Researcher: The target is the DNA-binding protein H-NS-like C-terminal domain-containing protein from Burkholderiaceae.

Target sequence: MQTYRELLAARDRLERDIERAREEEIGLVIASIWQQMDEYGLTVEDLQRYRSKPLHRRRAVPKYRDPRSGATWSGRGRPPSWFDPRAERDFLILK

Starting minibinder: SDDDDDDDDDLFEMIDMIIDIILVDLKYRKAKRRYRRLLAEGADGEAIARAKRRMRRYARRLDRLMRRYREFKAQ

Co-folded model of the target and the binder:
Amino acid sequence: MQTYRELLAARDRLERDIERAREEEIGLVIASIWQQMDEYGLTVEDLQRYRSKPLHRRRAVPKYRDPRSGATWSGRGRPPSWFDPRAERDFLILK
Amino acid sequence: SDDDDDDDDDLFEMIDMIIDIILVDLKYRKAKRRYRRLLAEGADGEAIARAKRRMRRYARRLDRLMRRYREFKAQ
Repeated sequence: MQTYRELLAARDRLERDIERAREEEIGLVIASIWQQMDEYGLTVEDLQRYRSKPLHRRRAVPKYRDPRSGATWSGRGRPPSWFDPRAERDFLILK
Repeated sequence: SDDDDDDDDDLFEMIDMIIDIILVDLKYRKAKRRYRRLLAEGADGEAIARAKRRMRRYARRLDRLMRRYREFKAQ
């Protein structure tokens, strides 16, 4: 049976091994990211351009839909012409 | 293979995940360097513990992001 101190040393070794394994997995994910960028024709400049834009230009989850046209709106910024705040629930995207 | 709107949404979601992974990995590496520096200097035990917790917090965040990215790739 291992002593308490031997068990603590084994735990510390395992923690270091986990850290190394995590860093190796990060490397594989980054390589996969570069492959995906090539497939989509993306460059590092494209990613930098995406990050320099205002936050409200990021993809926003639609919250409302115009029942006539099917157009959507996230609820952020200036409301579209079809949206009526007095009848908000008529436009809410349920579920 | 004719779902054009889905392809654009998937691309933007992928870009968000990629950016988050890269940014959190940079913060993890910075926190790891600080933790290792404090250990080597023989710093105060409370300072070492705080640095270790910060490093571990980023590690957990990175693990969650990598899992989400793998799930996205697998559909």

All structures and binding effects discussed here are predicted by computation rather than measured.

What does arginine in place of the binder's Glu13 do?

Modeller: Predicted affinity is about the same. Neither the starting design nor this mutant can be placed reliably on the target, so there are no contacts to compare. The starting design remains the baseline.

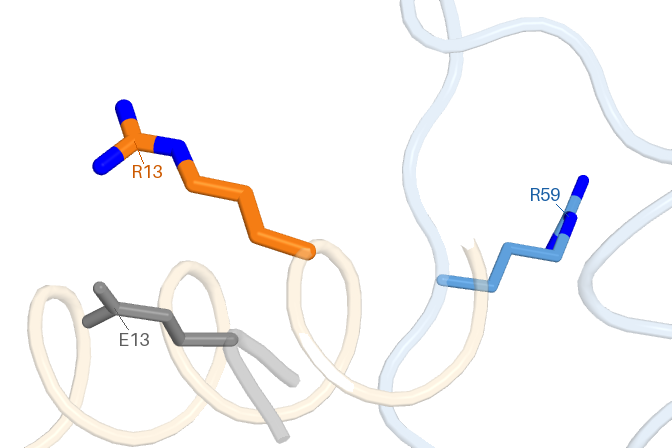
Arginine in place of Glu13 near target Arg59, with the old side chain gray, the new one orange and the target residue blue. Here and below, any dashes link polar atoms that lie close in one sampled model; some don't hold up in repeat predictions, and the text doesn't count them.

Researcher: And arginine in place of Lys73?

Modeller: Computed binding hardly moves. The replacement keeps a positive charge on the binder's second helix, and the binding geometry stays uncertain. It is not kept.

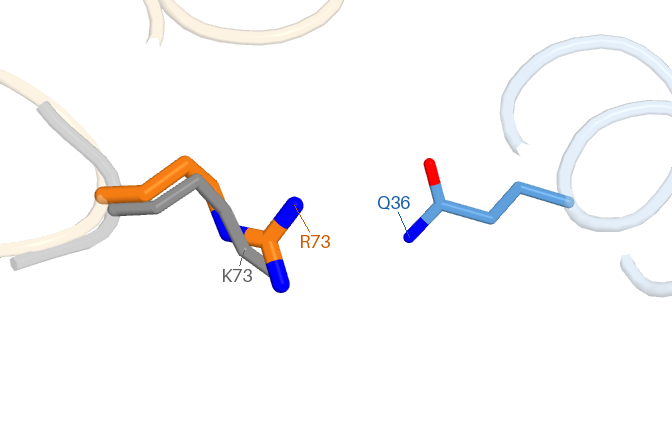
Arginine in place of Lys73 near target Gln36, with the old binder overlaid on the new pose.

Researcher: What about histidine in place of Phe12, together with methionine in place of Ile18?

Modeller: Predicted affinity is higher, and this mutant becomes the baseline. A defined binding arrangement emerges: on the binder's first helix, His12 rests against the target's Tyr50, Lys53 and Leu55, while Met18 meets its Ile33 and Met37. Flexible, nonpolar methionine may suit that hydrophobic patch, but the replacements arrive together, so neither can be credited alone.

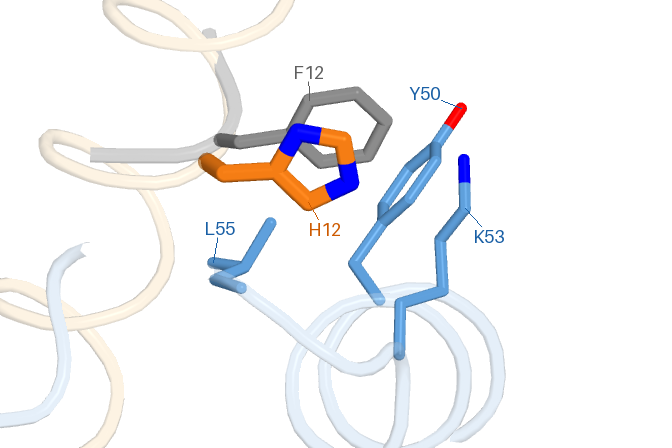
Histidine in place of Phe12, old binder overlaid, with target Tyr50, Lys53 and Leu55.

Researcher: How about threonine in place of Met14, plus phenylalanine in place of Leu62?

Modeller: The modelled interface deteriorates sharply, and both are discarded. In the baseline, Met14 lies against target Gln36 and Tyr40, and Leu62 on the second helix against target Ile26. The mutant has no dependable placement at all. Threonine may be too short, or phenylalanine too bulky, but the effects cannot be separated.

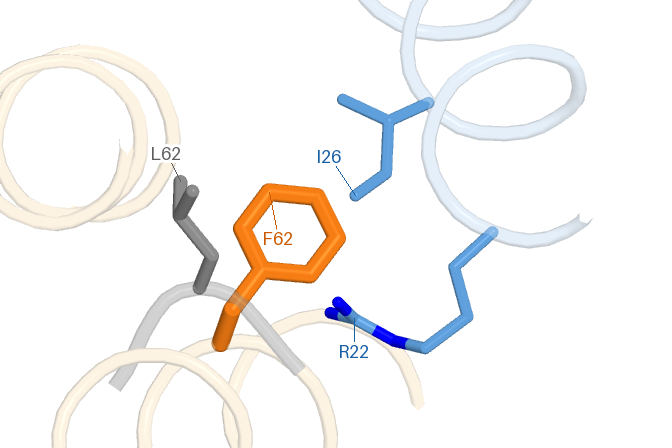
Phenylalanine in place of Leu62, with target Arg22 and Ile26.

Researcher: What happens with glutamate in place of Asp9?

Modeller: It performs much like the baseline in silico. Neither acidic side chain makes lasting contact with the target from this first-helix position, so Asp9 stays.

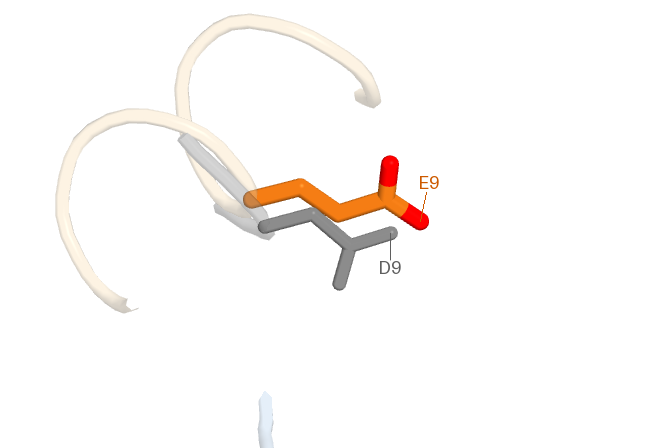
Glutamate in place of Asp9, old binder overlaid, with no target residue near enough to draw.

Researcher: And alanine in place of Ile15?

Modeller: Predicted affinity is essentially unchanged. Both residues touch target Leu47 and Tyr50. With alanine, the binder's His12 gains a hydrogen bond to the backbone of target Tyr50, and its Met18 gains contact with target Gln36 and Leu47. Those adjustments may offset the smaller hydrophobic surface. Ile15 is retained.

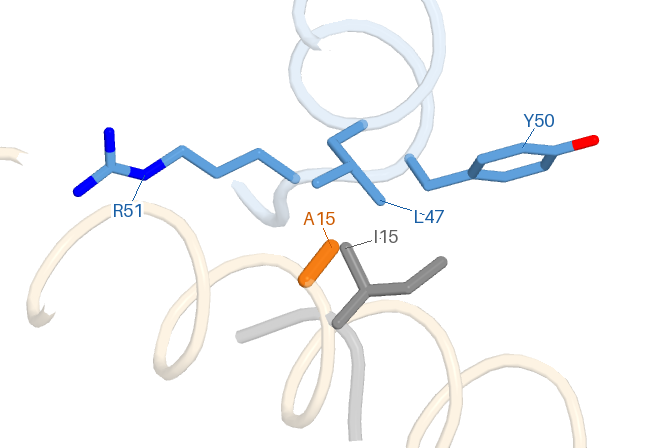
Alanine in place of Ile15, with target Leu47, Tyr50 and Arg51.

Researcher: What does methionine in place of Lys73 do?

Modeller: Computed binding goes up, and the replacement is carried forward. Lysine donates a hydrogen bond to target Ser32, whereas methionine lies against target Gln36. The binder's Tyr69 switches its hydrogen bond from that glutamine to the serine, and its Ile15 gains contact with target Leu42. An uncharged side chain may let this region settle better, though the earlier arginine mutant, lacking a reliable placement, offers little comparison.

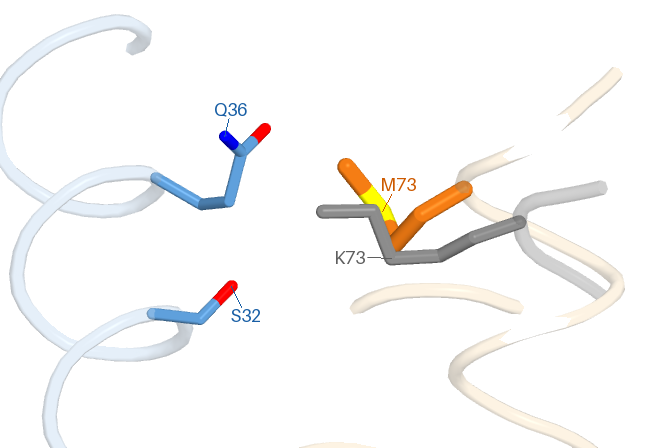
Methionine in place of Lys73, with target Ser32 and Gln36.

Researcher: And tryptophan in place of Tyr69, one helical turn away?

Modeller: The modelled interface improves, giving a new baseline. Tryptophan preserves tyrosine's contacts with target Val29 and Ile33 and its hydrogen bond to target Ser32, while also pressing against that serine and target Gln36. The larger ring probably helps by covering more of the target helix while still offering a hydrogen-bond donor.

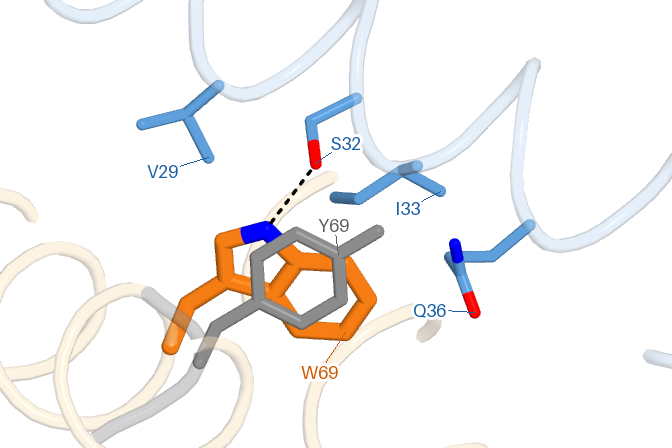
Tryptophan in place of Tyr69, with target Val29, Ser32, Ile33 and Gln36.

Researcher: What about glutamine in place of Arg36, on the first helix?

Modeller: Computed binding holds about level. The salt bridge to target Glu19 disappears, while the binder's Asp63 gains contact with target Arg22. The bridge seems either dispensable or compensated for, and the baseline stands.

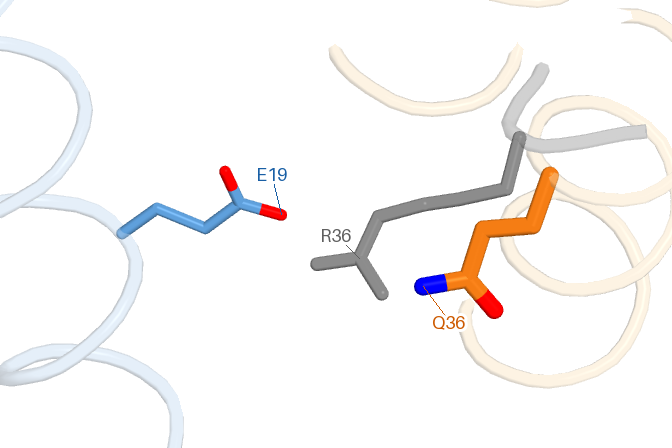
Glutamine in place of Arg36, with target Glu19.

Researcher: And arginine in place of Lys52, on the second?

Modeller: There is no clear change in predicted affinity. Lysine forms a salt bridge with target Glu15, which arginine only grazes, and the bridge from binder Arg36 to target Glu19 also goes. These charge pairs may contribute little, as is common when water competes for them. Lys52 stays.

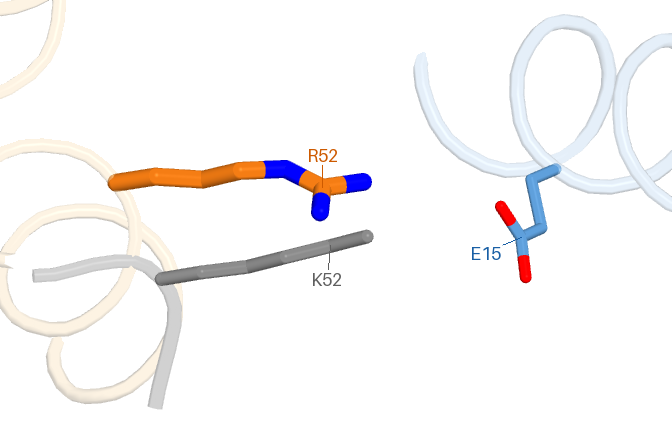
Arginine in place of Lys52, with target Glu15.

Researcher: How does valine in place of Leu11 fare?

Modeller: It roughly matches the baseline in silico and is not adopted. Valine keeps the contact with target Tyr40 and adds target Val61, while the binder's Asp8 forms a salt bridge with target Arg76. The contacts do not explain why these additions bring no benefit.

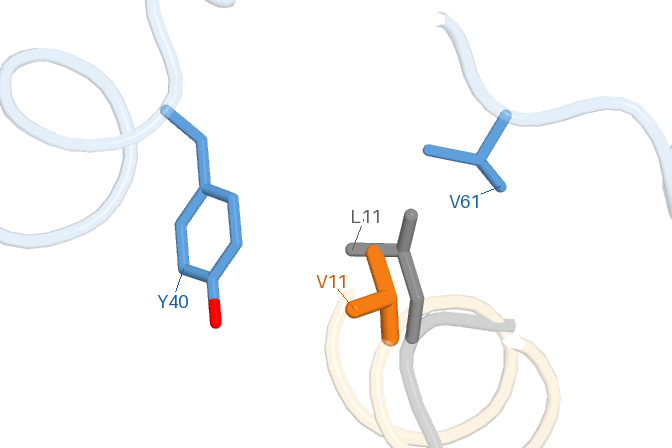
Valine in place of Leu11, old binder overlaid, with target Tyr40 and Val61.

Researcher: What about arginine in place of Ala59?

Modeller: Predicted affinity is lower, so Ala59 remains. This small second-helix residue sits against target Arg22, and the replacement puts a bulky positive side chain beside another. The binder's Tyr28 also loses its hydrogen bond and packing with target Glu23, and its Met66 loses contact with target Glu25. Repulsion, crowding or both plausibly disturb the region.

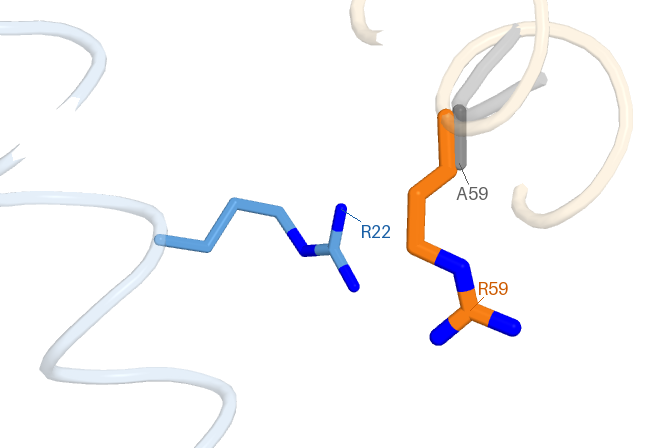
Arginine in place of Ala59, old binder overlaid, with target Arg22.

Researcher: And asparagine in place of Asp25, along with isoleucine in place of Arg70?

Modeller: The modelled interface is about as good as before. On the first helix, aspartate just brushes target Ile26, and asparagine touches it and target Ile30 only lightly. On the second, isoleucine trades a salt bridge with target Glu25 for nonpolar contact with target Val29. The effects could be small or could cancel, and neither replacement is kept.

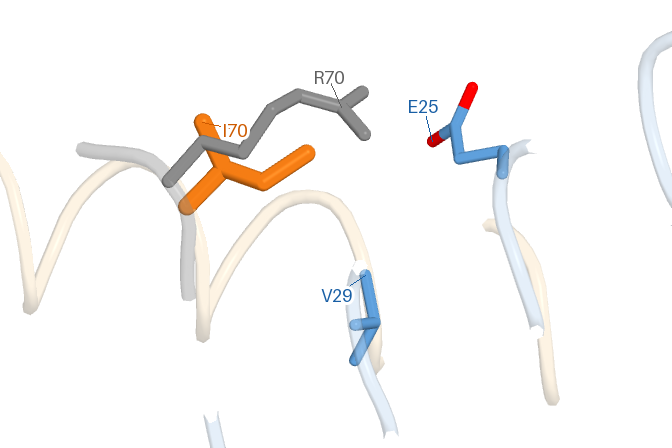
Isoleucine in place of Arg70, with target Glu25 and Val29.

Researcher: What does leucine in place of Asp25 do?

Modeller: This mutant outperforms the baseline in silico and takes its place. Where aspartate scarcely reaches the target, leucine nestles against target Ile26 and Ile30. A nonpolar side chain likely suits those isoleucines better than either charged aspartate or polar asparagine. Nearby, the binder's Tyr28 gives up its hydrogen bond and packing with target Glu23 to lie against target Arg22, and binder Arg29 forms a salt bridge with that glutamate.

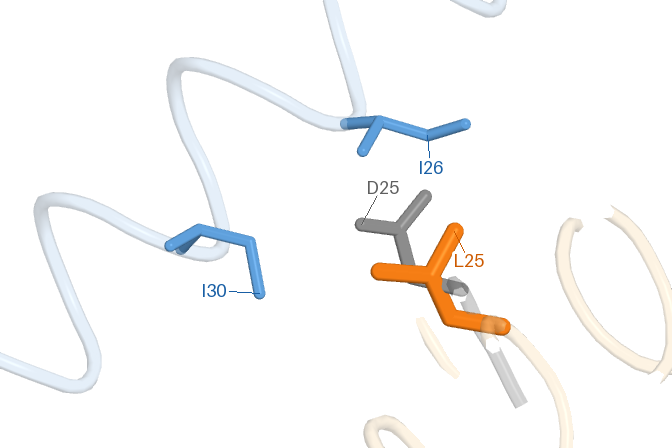
Leucine in place of Asp25, with target Ile26 and Ile30.

Researcher: And phenylalanine in place of Arg29?

Modeller: Computed binding stays about where it is. The salt bridge to target Glu23 gives way to contact with target Ile26. The binder's His12 gains a backbone hydrogen bond with target Tyr50, while its Tyr28 leaves target Arg22. Gains and losses may balance, and Arg29 is retained.

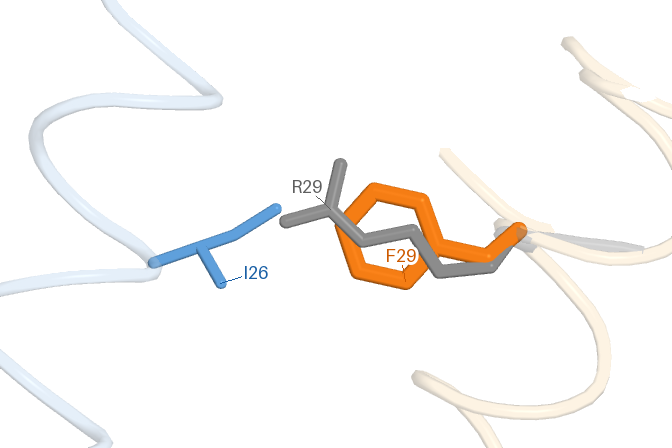
Phenylalanine in place of Arg29, old binder overlaid, with target Ile26.

Researcher: How about methionine in place of Leu23?

Modeller: Predicted affinity is similar, so Leu23 stays. Leucine only skims target Arg51, and methionine finds no consistent partner, suggesting that this first-helix position lies outside the main interface.

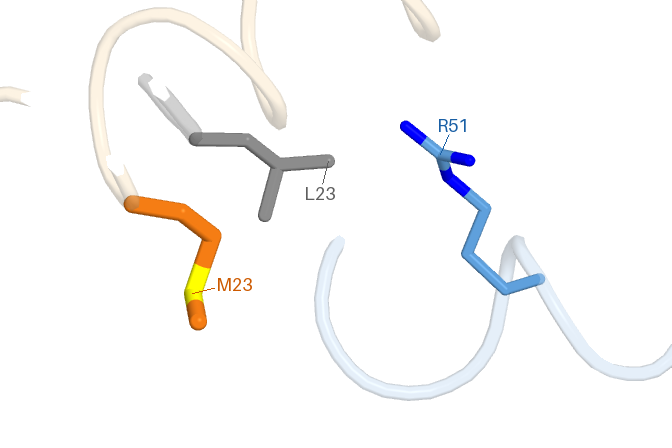
Methionine in place of Leu23, with target Arg51.

Researcher: What happens with glutamine in place of Arg56?

Modeller: It makes little difference to computed binding. The second-helix salt bridge to target Glu15 is lost with nothing steady replacing it, another sign that individual bridges to this glutamate may matter little. The baseline is unchanged.

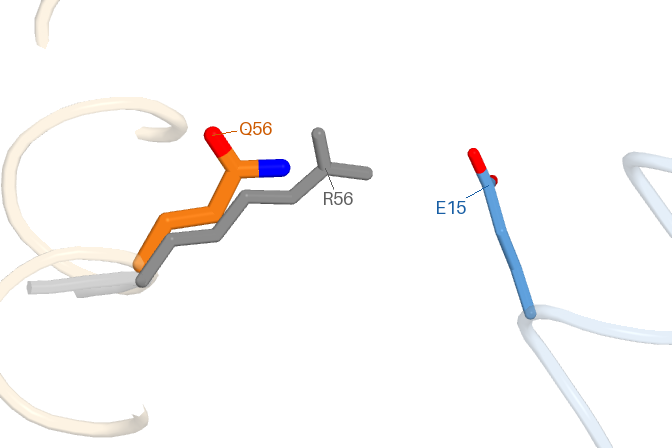
Glutamine in place of Arg56, with target Glu15.

Researcher: And glutamate in place of Asp9, now on the current baseline?

Modeller: Again the two are about even in silico. Neither side chain engages the target persistently, and Asp9 remains.

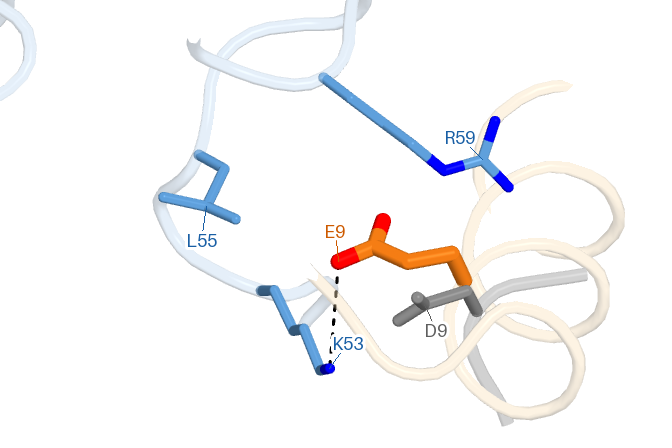
Glutamate in place of Asp9, old binder overlaid, with target Lys53, Leu55 and Arg59.

Researcher: What about phenylalanine in place of Met18, with valine in place of Ala59?

Modeller: Computed binding goes down steeply, and neither is kept. Phenylalanine retains methionine's contacts with target Ile33, Gln36 and Met37 and adds target Leu47, while valine still touches target Arg22. However, that arginine loses its contact with binder Tyr28 and its salt bridge with binder Asp63, and the bridge from binder Arg56 to target Glu15 breaks. A rigid ring or a branched side chain may wedge the helices out of position, but either replacement, or both, could be responsible.

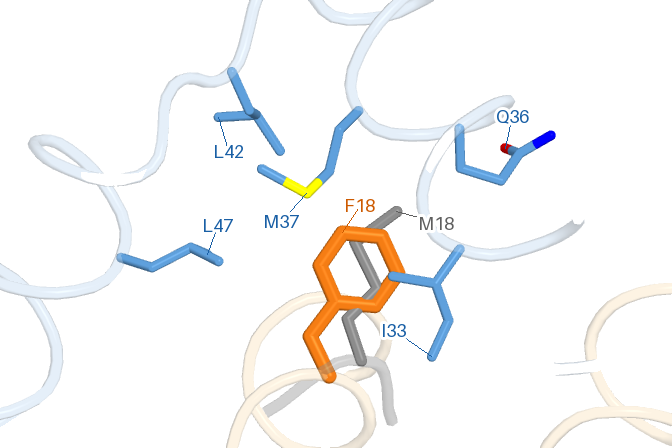
Phenylalanine in place of Met18, with target Ile33, Gln36, Met37, Leu42 and Leu47.

Researcher: Which design is best overall?

Modeller: The one carrying His12, Met18, Leu25, Trp69 and Met73. Its predicted affinity is far higher than the starting design's, and its interface is modelled with confidence.

Its sequence is: SDDDDDDDDDLHEMIDMMIDIILVLLKYRKAKRRYRRLLAEGADGEAIARAKRRMRRYARRLDRLMRRWREFMAQ

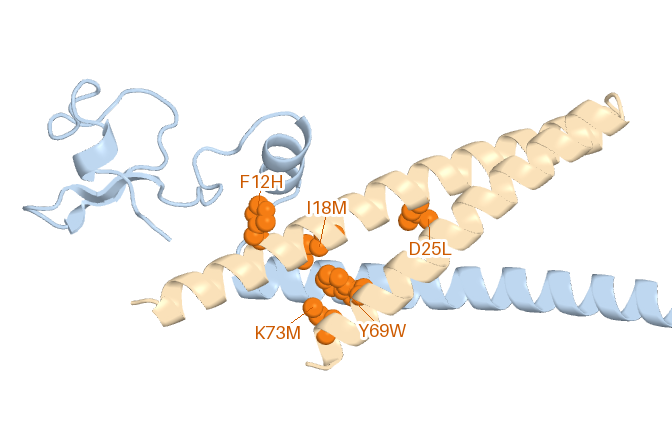
The whole final complex, with the target pale blue, the binder pale orange and side chains that differ from the start as orange spheres.

Researcher: So what does this target want from a binder?

Modeller: The predictions favor two helices presenting a largely nonpolar face to the target's Ile26, Val29, Ile30, Ile33 and Met37. The binder's first helix supplies Met18, Ile21 and Leu25, and its second supplies Leu62, Met66 and Trp69. The clearest single gains come from leucine at binder position 25, a large aromatic hydrogen-bond donor at 69 facing target Ser32, and methionine at 73 against target Gln36.

At one end, the binder's Leu11, His12, Met14, Ile15 and Ile19 cover the region around target Tyr40, Leu42 and Tyr50, with smaller nonpolar residues tolerated at 11 and 15. Elsewhere charges are complementary: binder Arg29 and Lys32 pair with target Glu23, binder Asp63 with target Arg22, and binder Arg70 with target Glu25. Several salt bridges can nonetheless be given up at little predicted cost.

The predictions also favor keeping binder position 59 small and avoiding positive charge there, beside target Arg22. They weigh strongly against threonine at 14 combined with phenylalanine at 62, and against phenylalanine at 18 combined with valine at 59, which suggests caution about adding bulk where the interface is already closely packed.